Antibody Fv variants against nitrogen regulatory protein P-II

The target was nitrogen regulatory protein P-II from the Terrabacteria group: MAENMKALFVIVNAGFSEQIVEVAQKHGARGATVIPARGTGKKFVKVLGIQYEPEREILLSVVEDEIAHKIAADVKENYGKATPTNGLCFILPVSDYLFKD

Starting Fv, numbered sequentially along each chain: VH: QVQLVQSGAEVKKPGSSVKVSCKASGGTSDLYMISWVRQAPGQGLEYLGYIIPIIDIDNYNEKFKGRVTITADKSTSTAYMELSSLRSEDTAVYYCARKPLFFPPGGPSPEVWGQGTMVTVSS VL: DVVMTQSPLSLPVTLGQPASISCRSSQSLLSSNGNDSLNWFQQRPGQSPRRLIYKYPIRASGVPDRFSGSGSGTDFTLKISRVEAEDVGVYYCMQDLRLPFTFGQGTKLEIK

A model of the two together, with the target as the first chain:
Amino acid sequence: MAENMKALFVIVNAGFSEQIVEVAQKHGARGATVIPARGTGKKFVKVLGIQYEPEREILLSVVEDEIAHKIAADVKENYGKATPTNGLCFILPVSDYLFKD
Amino acid sequence: QVQLVQSGAEVKKPGSSVKVSCKASGGTSDLYMISWVRQAPGQGLEYLGYIIPIIDIDNYNEKFKGRVTITADKSTSTAYMELSSLRSEDTAVYYCARKPLFFPPGGPSPEVWGQGTMVTVSS
Amino acid sequence: DVVMTQSPLSLPVTLGQPASISCRSSQSLLSSNGNDSLNWFQQRPGQSPRRLIYKYPIRASGVPDRFSGSGSGTDFTLKISRVEAEDVGVYYCMQDLRLPFTFGQGTKLEIK
Repeated sequence: MAENMKALFVIVNAGFSEQIVEVAQKHGARGATVIPARGTGKKFVKVLGIQYEPEREILLSVVEDEIAHKIAADVKENYGKATPTNGLCFILPVSDYLFKD
Repeated sequence: QVQLVQSGAEVKKPGSSVKVSCKASGGTSDLYMISWVRQAPGQGLEYLGYIIPIIDIDNYNEKFKGRVTITADKSTSTAYMELSSLRSEDTAVYYCARKPLFFPPGGPSPEVWGQGTMVTVSS
Repeated sequence: DVVMTQSPLSLPVTLGQPASISCRSSQSLLSSNGNDSLNWFQQRPGQSPRRLIYKYPIRASGVPDRFSGSGSGTDFTLKISRVEAEDVGVYYCMQDLRLPFTFGQGTKLEIK
């Protein structure tokens, strides 16, 4: 059971995490942590020599592998880079850590 | 459980830099967030920024943009905060704090705090 | 920046009596998950802060049940049903909904 759990990170433009929480719940996620993000140590958008750092939100949910992939596919198809949400997903393994509600 | 041990007190001159370390022990998860918070003598708490090492994302309070850099070394379970161009008003105790990202859902509120590192900036 | 305003800033209390600390935010702290993004920390003299309440109003592990939170949206109250000597210290509210995360000014609880 725990061996099939994954950490799903969904990074979206600020203001769009509510949509992604709904997507996650639709596919069976029980909860999520939402972390506001702005500024980047690694990623910049440059306009005329000026660096801009978009406001983002990071959604974390720990879900079964099948659910993680369903959410990621939904985000990629419906909330991806060509949409205002500009969603990006990471699915990472979870070693021997107990899931807590 | 997880304990955070910070580097020792430092006395610095204006214009220099300081790098404070924060070593975690007792944790088994690599899904965590490290926050840095400071407290000037007799004053309240002020948030500096955070890092999420597993996805290599760091974020800063804009008040400190360009002066604060937060990094992490996962191999040693150590996070770092570097503050440059020091001024007398940067005299404070600097805390690191850790939140495991699995629990609790909802937000980044720090769970475990380091003992604090006093940084004194004086001529 | 979200402004967090605490009252009172100084709170002398008689041992065994209740205490209440108010925290107001300049904007709603209701998150997309339906919980208020409001936290309470205790800082005893000479110590690091300790989390009391998170994912408002859930009590953190190891925190006595005499501590509780009430309120929502922009108005929050930390309650201590019976003040004990170990409760002396400064109490901070913190919002973690919007960057930068911000704290209230602190409320110093003292025994009369």

All structures and binding outcomes here were computed, and none was measured.

1. Heavy-chain p.Phe102Arg with light-chain p.Ser32His and p.Phe101Ile left predicted binding about the same, and the starting design remained the parent sequence. Arg102 traded packing against target Val62, Val94 and Tyr97 for contact with Leu98 and a salt bridge to Asp101. His32 kept the serine's contacts with target Ser17 and Glu18, while Ile101 lost target Pro36. Gains and losses may have cancelled.

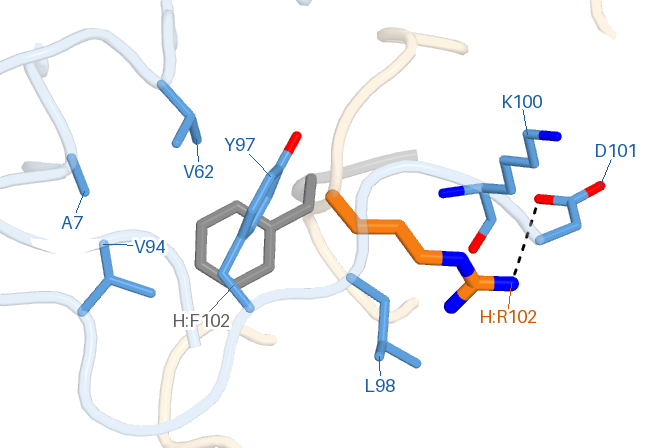
Heavy-chain p.Phe102Arg, with the old side chain gray, the new one orange, and target residues including Val62, Tyr97 and Asp101 blue. In every panel, a dashed line is a polar contact in that particular model; the description keeps to bonds found in a majority of the models.

2. With heavy-chain p.Leu31Ser, p.Asp56Val and p.Pro108Trp, predicted binding was far weaker. Leu31 had rested against target Ala7 and Phe9, and Pro108 against target Ile35, whereas Asp56 had no stable partner. The variant could not be placed reliably on the target, so lost hydrophobic packing and crowding by tryptophan were only possible explanations.

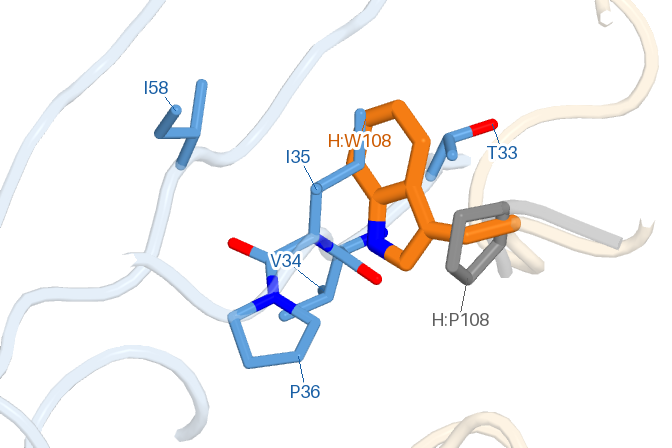
Heavy-chain p.Pro108Trp laid onto the parent's pose, near target Val34, Ile35 and Pro36.

3. Heavy-chain p.Pro108Phe plus light-chain p.Asn33Val came out far behind in the prediction. Pro108 had contacted target Ile35, and Asn33 had hydrogen-bonded to the backbone of target Ala32, which a valine side chain cannot do. No dependable complex emerged, and neither replacement could be blamed individually from this variant.

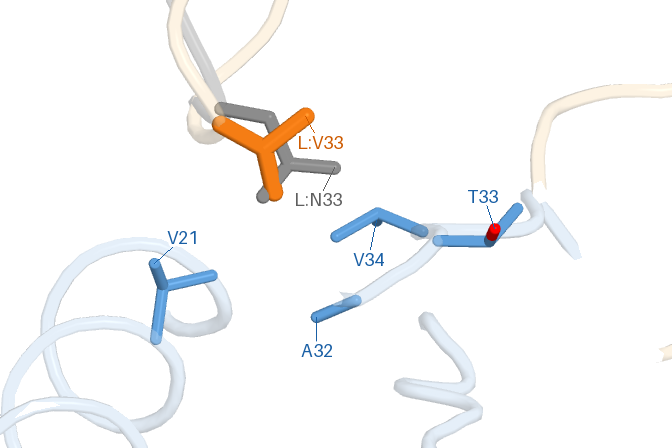
Light-chain p.Asn33Val near target Val21, Ala32 and Thr33.

4. Heavy-chain p.Phe103Val with light-chain p.Ser32Arg strengthened predicted binding and became the parent sequence. Val103 gave up contact with target Lys100. Arg32 lost the serine's hydrogen bond to target Ser17 but lay against Gly15 and Glu18, where its positive charge plausibly suited the glutamate. Heavy-chain framework residue Glu62 also gained a salt bridge to target Arg38. Which replacement mattered was unresolved.

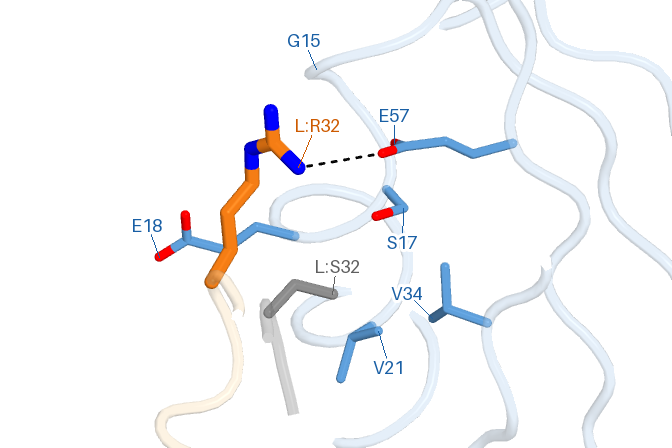
Light-chain p.Ser32Arg beside target Gly15, Ser17 and Glu18.

5. Heavy-chain p.Ser29Ile was expected to hurt binding greatly. This CDR-H1 serine had only grazed target Tyr97, and isoleucine found no lasting partner. The antibody shifted, and despite some new contacts, heavy-chain Leu31 lost target Ala7 and Phe9 while heavy-chain Leu101 lost target Ile35. The damage was probably indirect, perhaps because the larger side chain rearranged the loop.

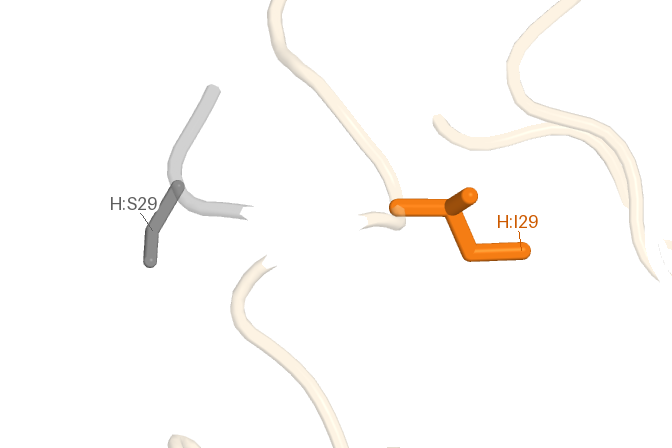
Heavy-chain p.Ser29Ile, with the parent laid onto the new pose and no target residue near enough to draw.

6. Heavy-chain p.Pro108Phe alone made predicted binding far weaker. The CDR-H3 proline had sat against target Ile35, and with phenylalanine the antibody had no trustworthy placement. This replacement was enough to account for variant 3, and suggested that the position needed proline's compactness or its constrained backbone.

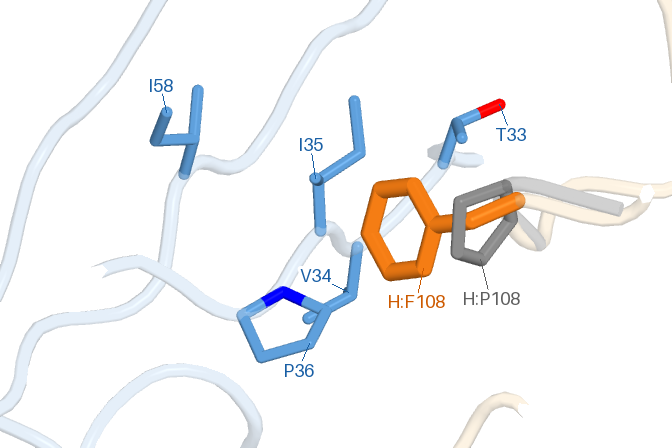
Heavy-chain p.Pro108Phe laid onto the parent's pose, near target Val34, Ile35 and Pro36.

7. Heavy-chain p.Tyr50Arg with light-chain p.Phe101Met fell behind in the prediction. Arg50 kept the hydrogen bond to the backbone of target Pro36 but lost packing against Ile35, and Met101 let go of target Pro36. The antibody moved, and heavy-chain Met33 also lost target Ile35. The aromatic rings probably covered this nonpolar stretch better than flexible side chains did.

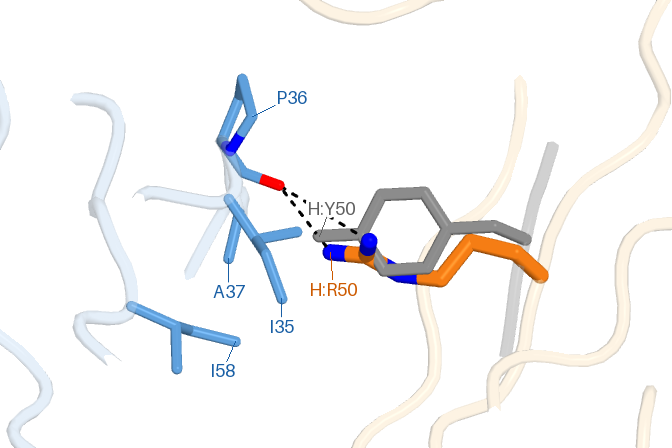
Heavy-chain p.Tyr50Arg beside target Ile35, Pro36 and Ala37.

8. Heavy-chain p.Asp30Ser and p.Pro108Asn together weakened predicted binding. Ser30 lost a marginal contact with target Ser95, while Asn108 stayed against target Ile35 and added a hydrogen bond to the Val34 backbone. Packing was redistributed elsewhere, with heavy-chain Leu31 and Leu101 losing the same partners as in variant 5, which may have outweighed the gains.

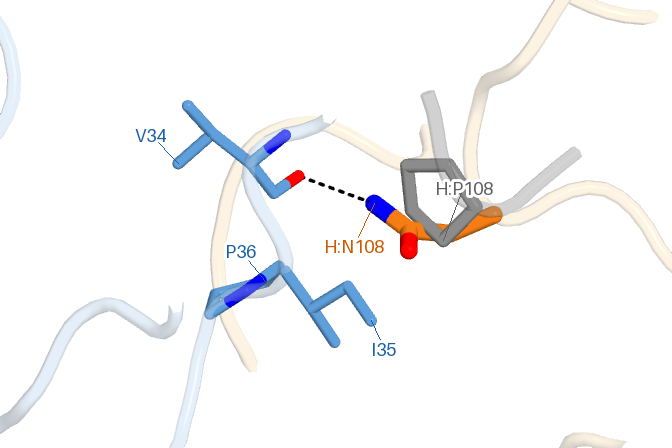
Heavy-chain p.Pro108Asn with target Val34, Ile35 and Pro36.

9. Heavy-chain p.Leu101Pro with light-chain p.Arg32Ser came out far behind in the prediction. Leu101 had packed against target Ile35 and Leu60, whereas proline merely brushed the surface. Ser32 kept target Glu18 but not Gly15. The antibody shifted, and heavy-chain Leu31 left target Ala7 and Phe9. Losing the CDR-H3 leucine's hydrophobic reach seemed the likelier cause, though it was not tested alone.

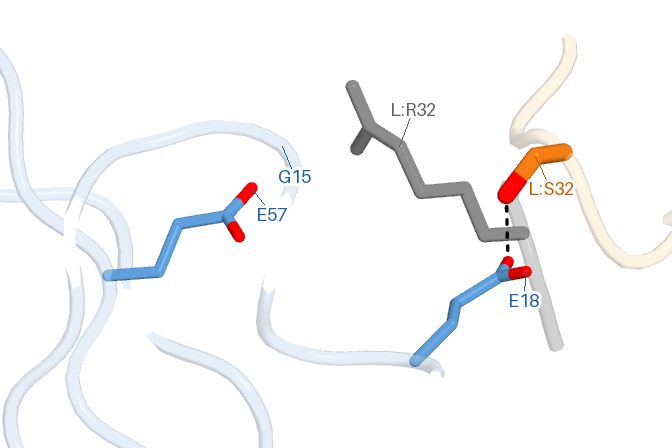
Light-chain p.Arg32Ser near target Gly15, Glu18 and Glu57.

10. Heavy-chain p.Asp30Asn with light-chain p.Arg32Ser was about level in the prediction and was not kept. Asn30 turned a faint contact into hydrogen bonds to the backbone of target Pro93 and Ser95. Ser32 regained its bond to target Ser17, but heavy-chain Glu62 lost its salt bridge to target Arg38. Arg32 therefore appeared dispensable, at least alongside Asn30.

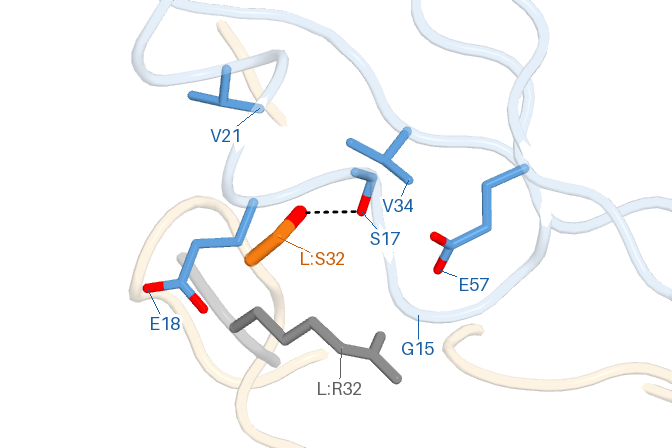
Light-chain p.Arg32Ser with target Gly15, Ser17 and Glu18.

11. Heavy-chain p.Pro104Thr, p.Gly106His and p.Gly107Phe came out ahead in the prediction, and all three entered the parent sequence. The old CDR-H3 residues had only skimmed target residues Gly31 to Val34. Now Thr104 hydrogen-bonded to the backbone of target Leu98, Phe107 packed against target Tyr97 and Leu98, and His106 lightly touched target Lys100 and Asp101. Heavy-chain Leu31, Ile52 and Phe102 also gained packing. Engaging the target's C-terminal segment probably helped, although no single replacement could be credited.

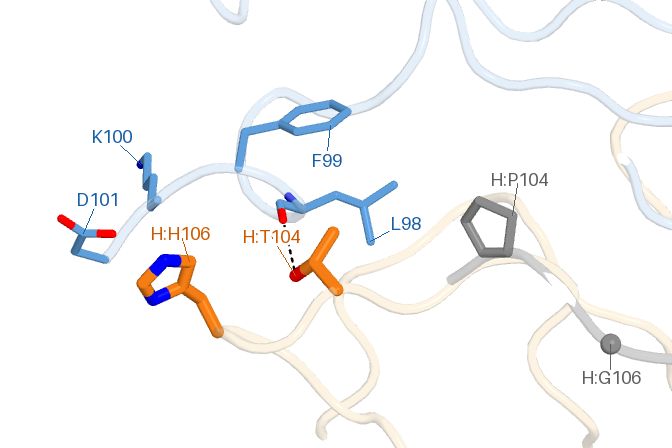
Heavy-chain p.Gly106His and p.Pro104Thr near target Leu98, Lys100 and Asp101, with the parent laid onto the new pose.

12. Heavy-chain p.Leu31Val was expected to hurt binding. Leucine had reached target Ala7, Phe9 and Val94; valine kept Val94 and picked up Leu60 but lost the other two. Heavy-chain Thr104 also lost its hydrogen bond, and heavy-chain Phe107 its contact with target Tyr97. Side-chain length or shape apparently mattered here beyond hydrophobicity.

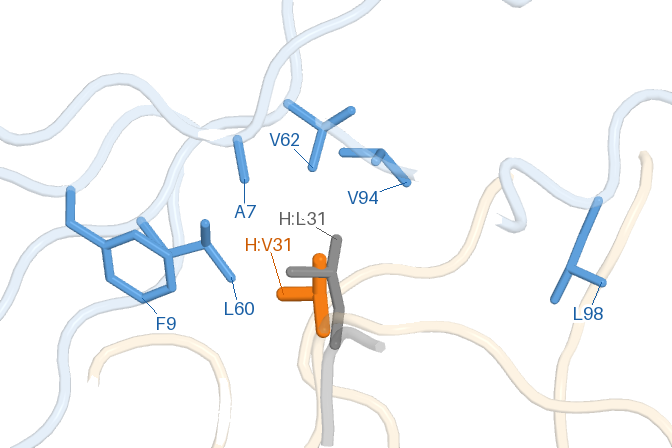
Heavy-chain p.Leu31Val among target Ala7, Phe9, Leu60 and Val94.

13. With heavy-chain p.Tyr50Asn and p.Ile54Leu, both in CDR-H2, predicted binding was weaker. Asn50 lost both the packing against target Ile35 and the hydrogen bond to the Pro36 backbone, presumably being too short. Leu54 retained target Phe9 and Leu92, so the contacts pointed to the missing tyrosine without proving it responsible.

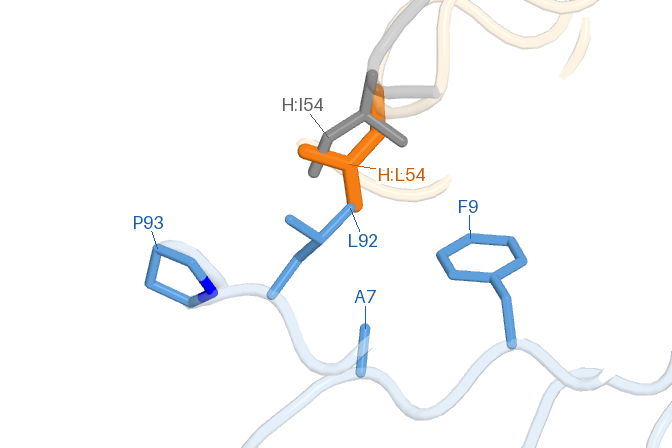
Heavy-chain p.Ile54Leu beside target Phe9 and Leu92.

14. Heavy-chain p.Ser29Met and p.Ile55Met with light-chain p.Asn33Trp greatly weakened predicted binding. Met55 kept target Phe9 and added Phe90, and Trp33 reached target Val21, Gln25, Gly31 and Ala32, where asparagine had no stable contact. However, Met29 lost the contact that serine by then made with target Leu98, and heavy-chain Thr104 lost its bond to that residue. The contacts hardly explained so large a drop, although variant 5 had also suggested that position 29 tolerated bulk poorly.

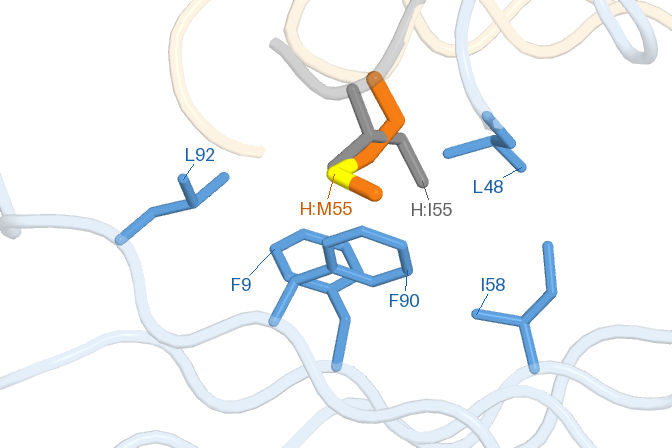
Heavy-chain p.Ile55Met near target Phe9, Ile58 and Phe90.

15. Heavy-chain p.Asp58Met with light-chain p.Leu97Ile made little difference to predicted binding and was not carried forward. Position 58 exchanged glancing contacts with target Gly41 and Lys42 for one with Arg38, and position 97 still only brushed target Pro36. Both seemed peripheral.

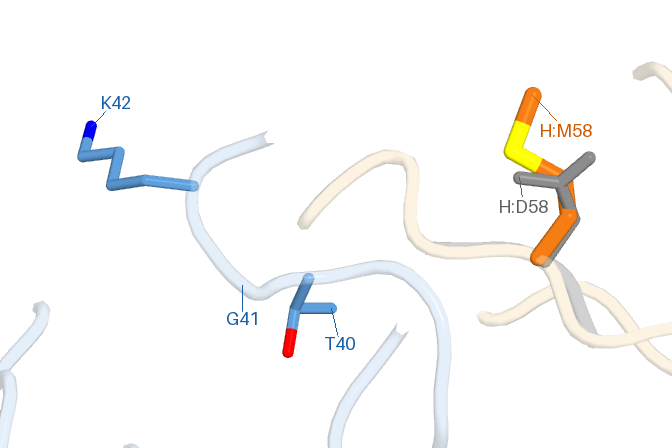
Heavy-chain p.Asp58Met near target Thr40, Gly41 and Lys42.

16. Heavy-chain p.Asn59Tyr gave stronger predicted binding and was kept. The CDR-H2 asparagine had touched target Ala37 and hydrogen-bonded to the Arg38 backbone; tyrosine instead lay against Arg38. Nearby, heavy-chain Ile55 and Ile57 gained target Ile58 and Ile11, respectively. The broad ring and the added hydrophobic packing apparently outweighed the lost bond.

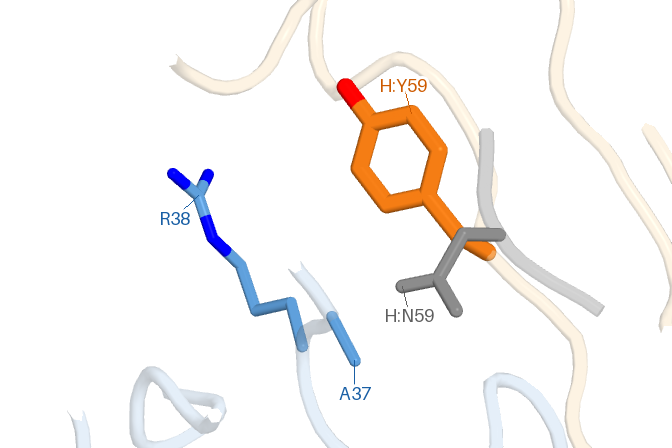
Heavy-chain p.Asn59Tyr beside target Ala37 and Arg38.

Variant 16 was the best overall, far ahead of the start in the prediction and with a confidently modelled interface. It carried heavy-chain p.Asn59Tyr, p.Phe103Val, p.Pro104Thr, p.Gly106His and p.Gly107Phe, and light-chain p.Ser32Arg.

Final Fv: VH: QVQLVQSGAEVKKPGSSVKVSCKASGGTSDLYMISWVRQAPGQGLEYLGYIIPIIDIDYYNEKFKGRVTITADKSTSTAYMELSSLRSEDTAVYYCARKPLFVTPHFPSPEVWGQGTMVTVSS VL: DVVMTQSPLSLPVTLGQPASISCRSSQSLLSRNGNDSLNWFQQRPGQSPRRLIYKYPIRASGVPDRFSGSGSGTDFTLKISRVEAEDVGVYYCMQDLRLPFTFGQGTKLEIK

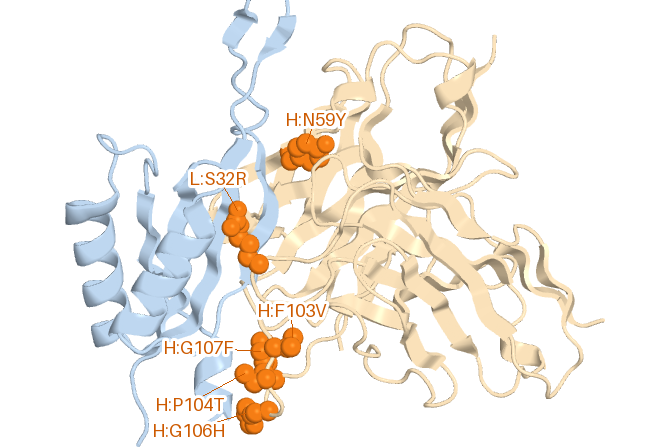
The final complex, with the target pale blue, the antibody pale orange and the side chains that differ from the start as orange spheres.

Overall, the predictions favored hydrophobic coverage of the target's strands. Heavy-chain Leu31, Ile54, Ile55 and Ile57 covered target Ala7, Phe9, Ile11, Ile58 and Leu92, while heavy-chain Met33, Ile52 and Leu101 gathered around target Ile35. Aromatic residues suited the adjoining stretch, with heavy-chain Tyr50 and light-chain Phe101 at target Pro36. Heavy-chain Tyr59 met target Arg38, supported by heavy-chain Glu62 and light-chain Leu99.

Light-chain Arg32 ended in a salt bridge with target Glu18, though that position also accepted other polar residues in combined variants. Heavy-chain Thr104, His106 and Phe107 were favored as a group, but only His106, at target Lys100, held a clear contact in the final model.

The predictions argued most directly against isoleucine at heavy-chain 29, valine at heavy-chain 31 and phenylalanine at heavy-chain 108, favoring a small serine, a full-length leucine and proline, respectively. Combined variants also argued against replacing heavy-chain Tyr50 or Leu101, or giving up the packing around target Phe9 for an extra hydrogen bond.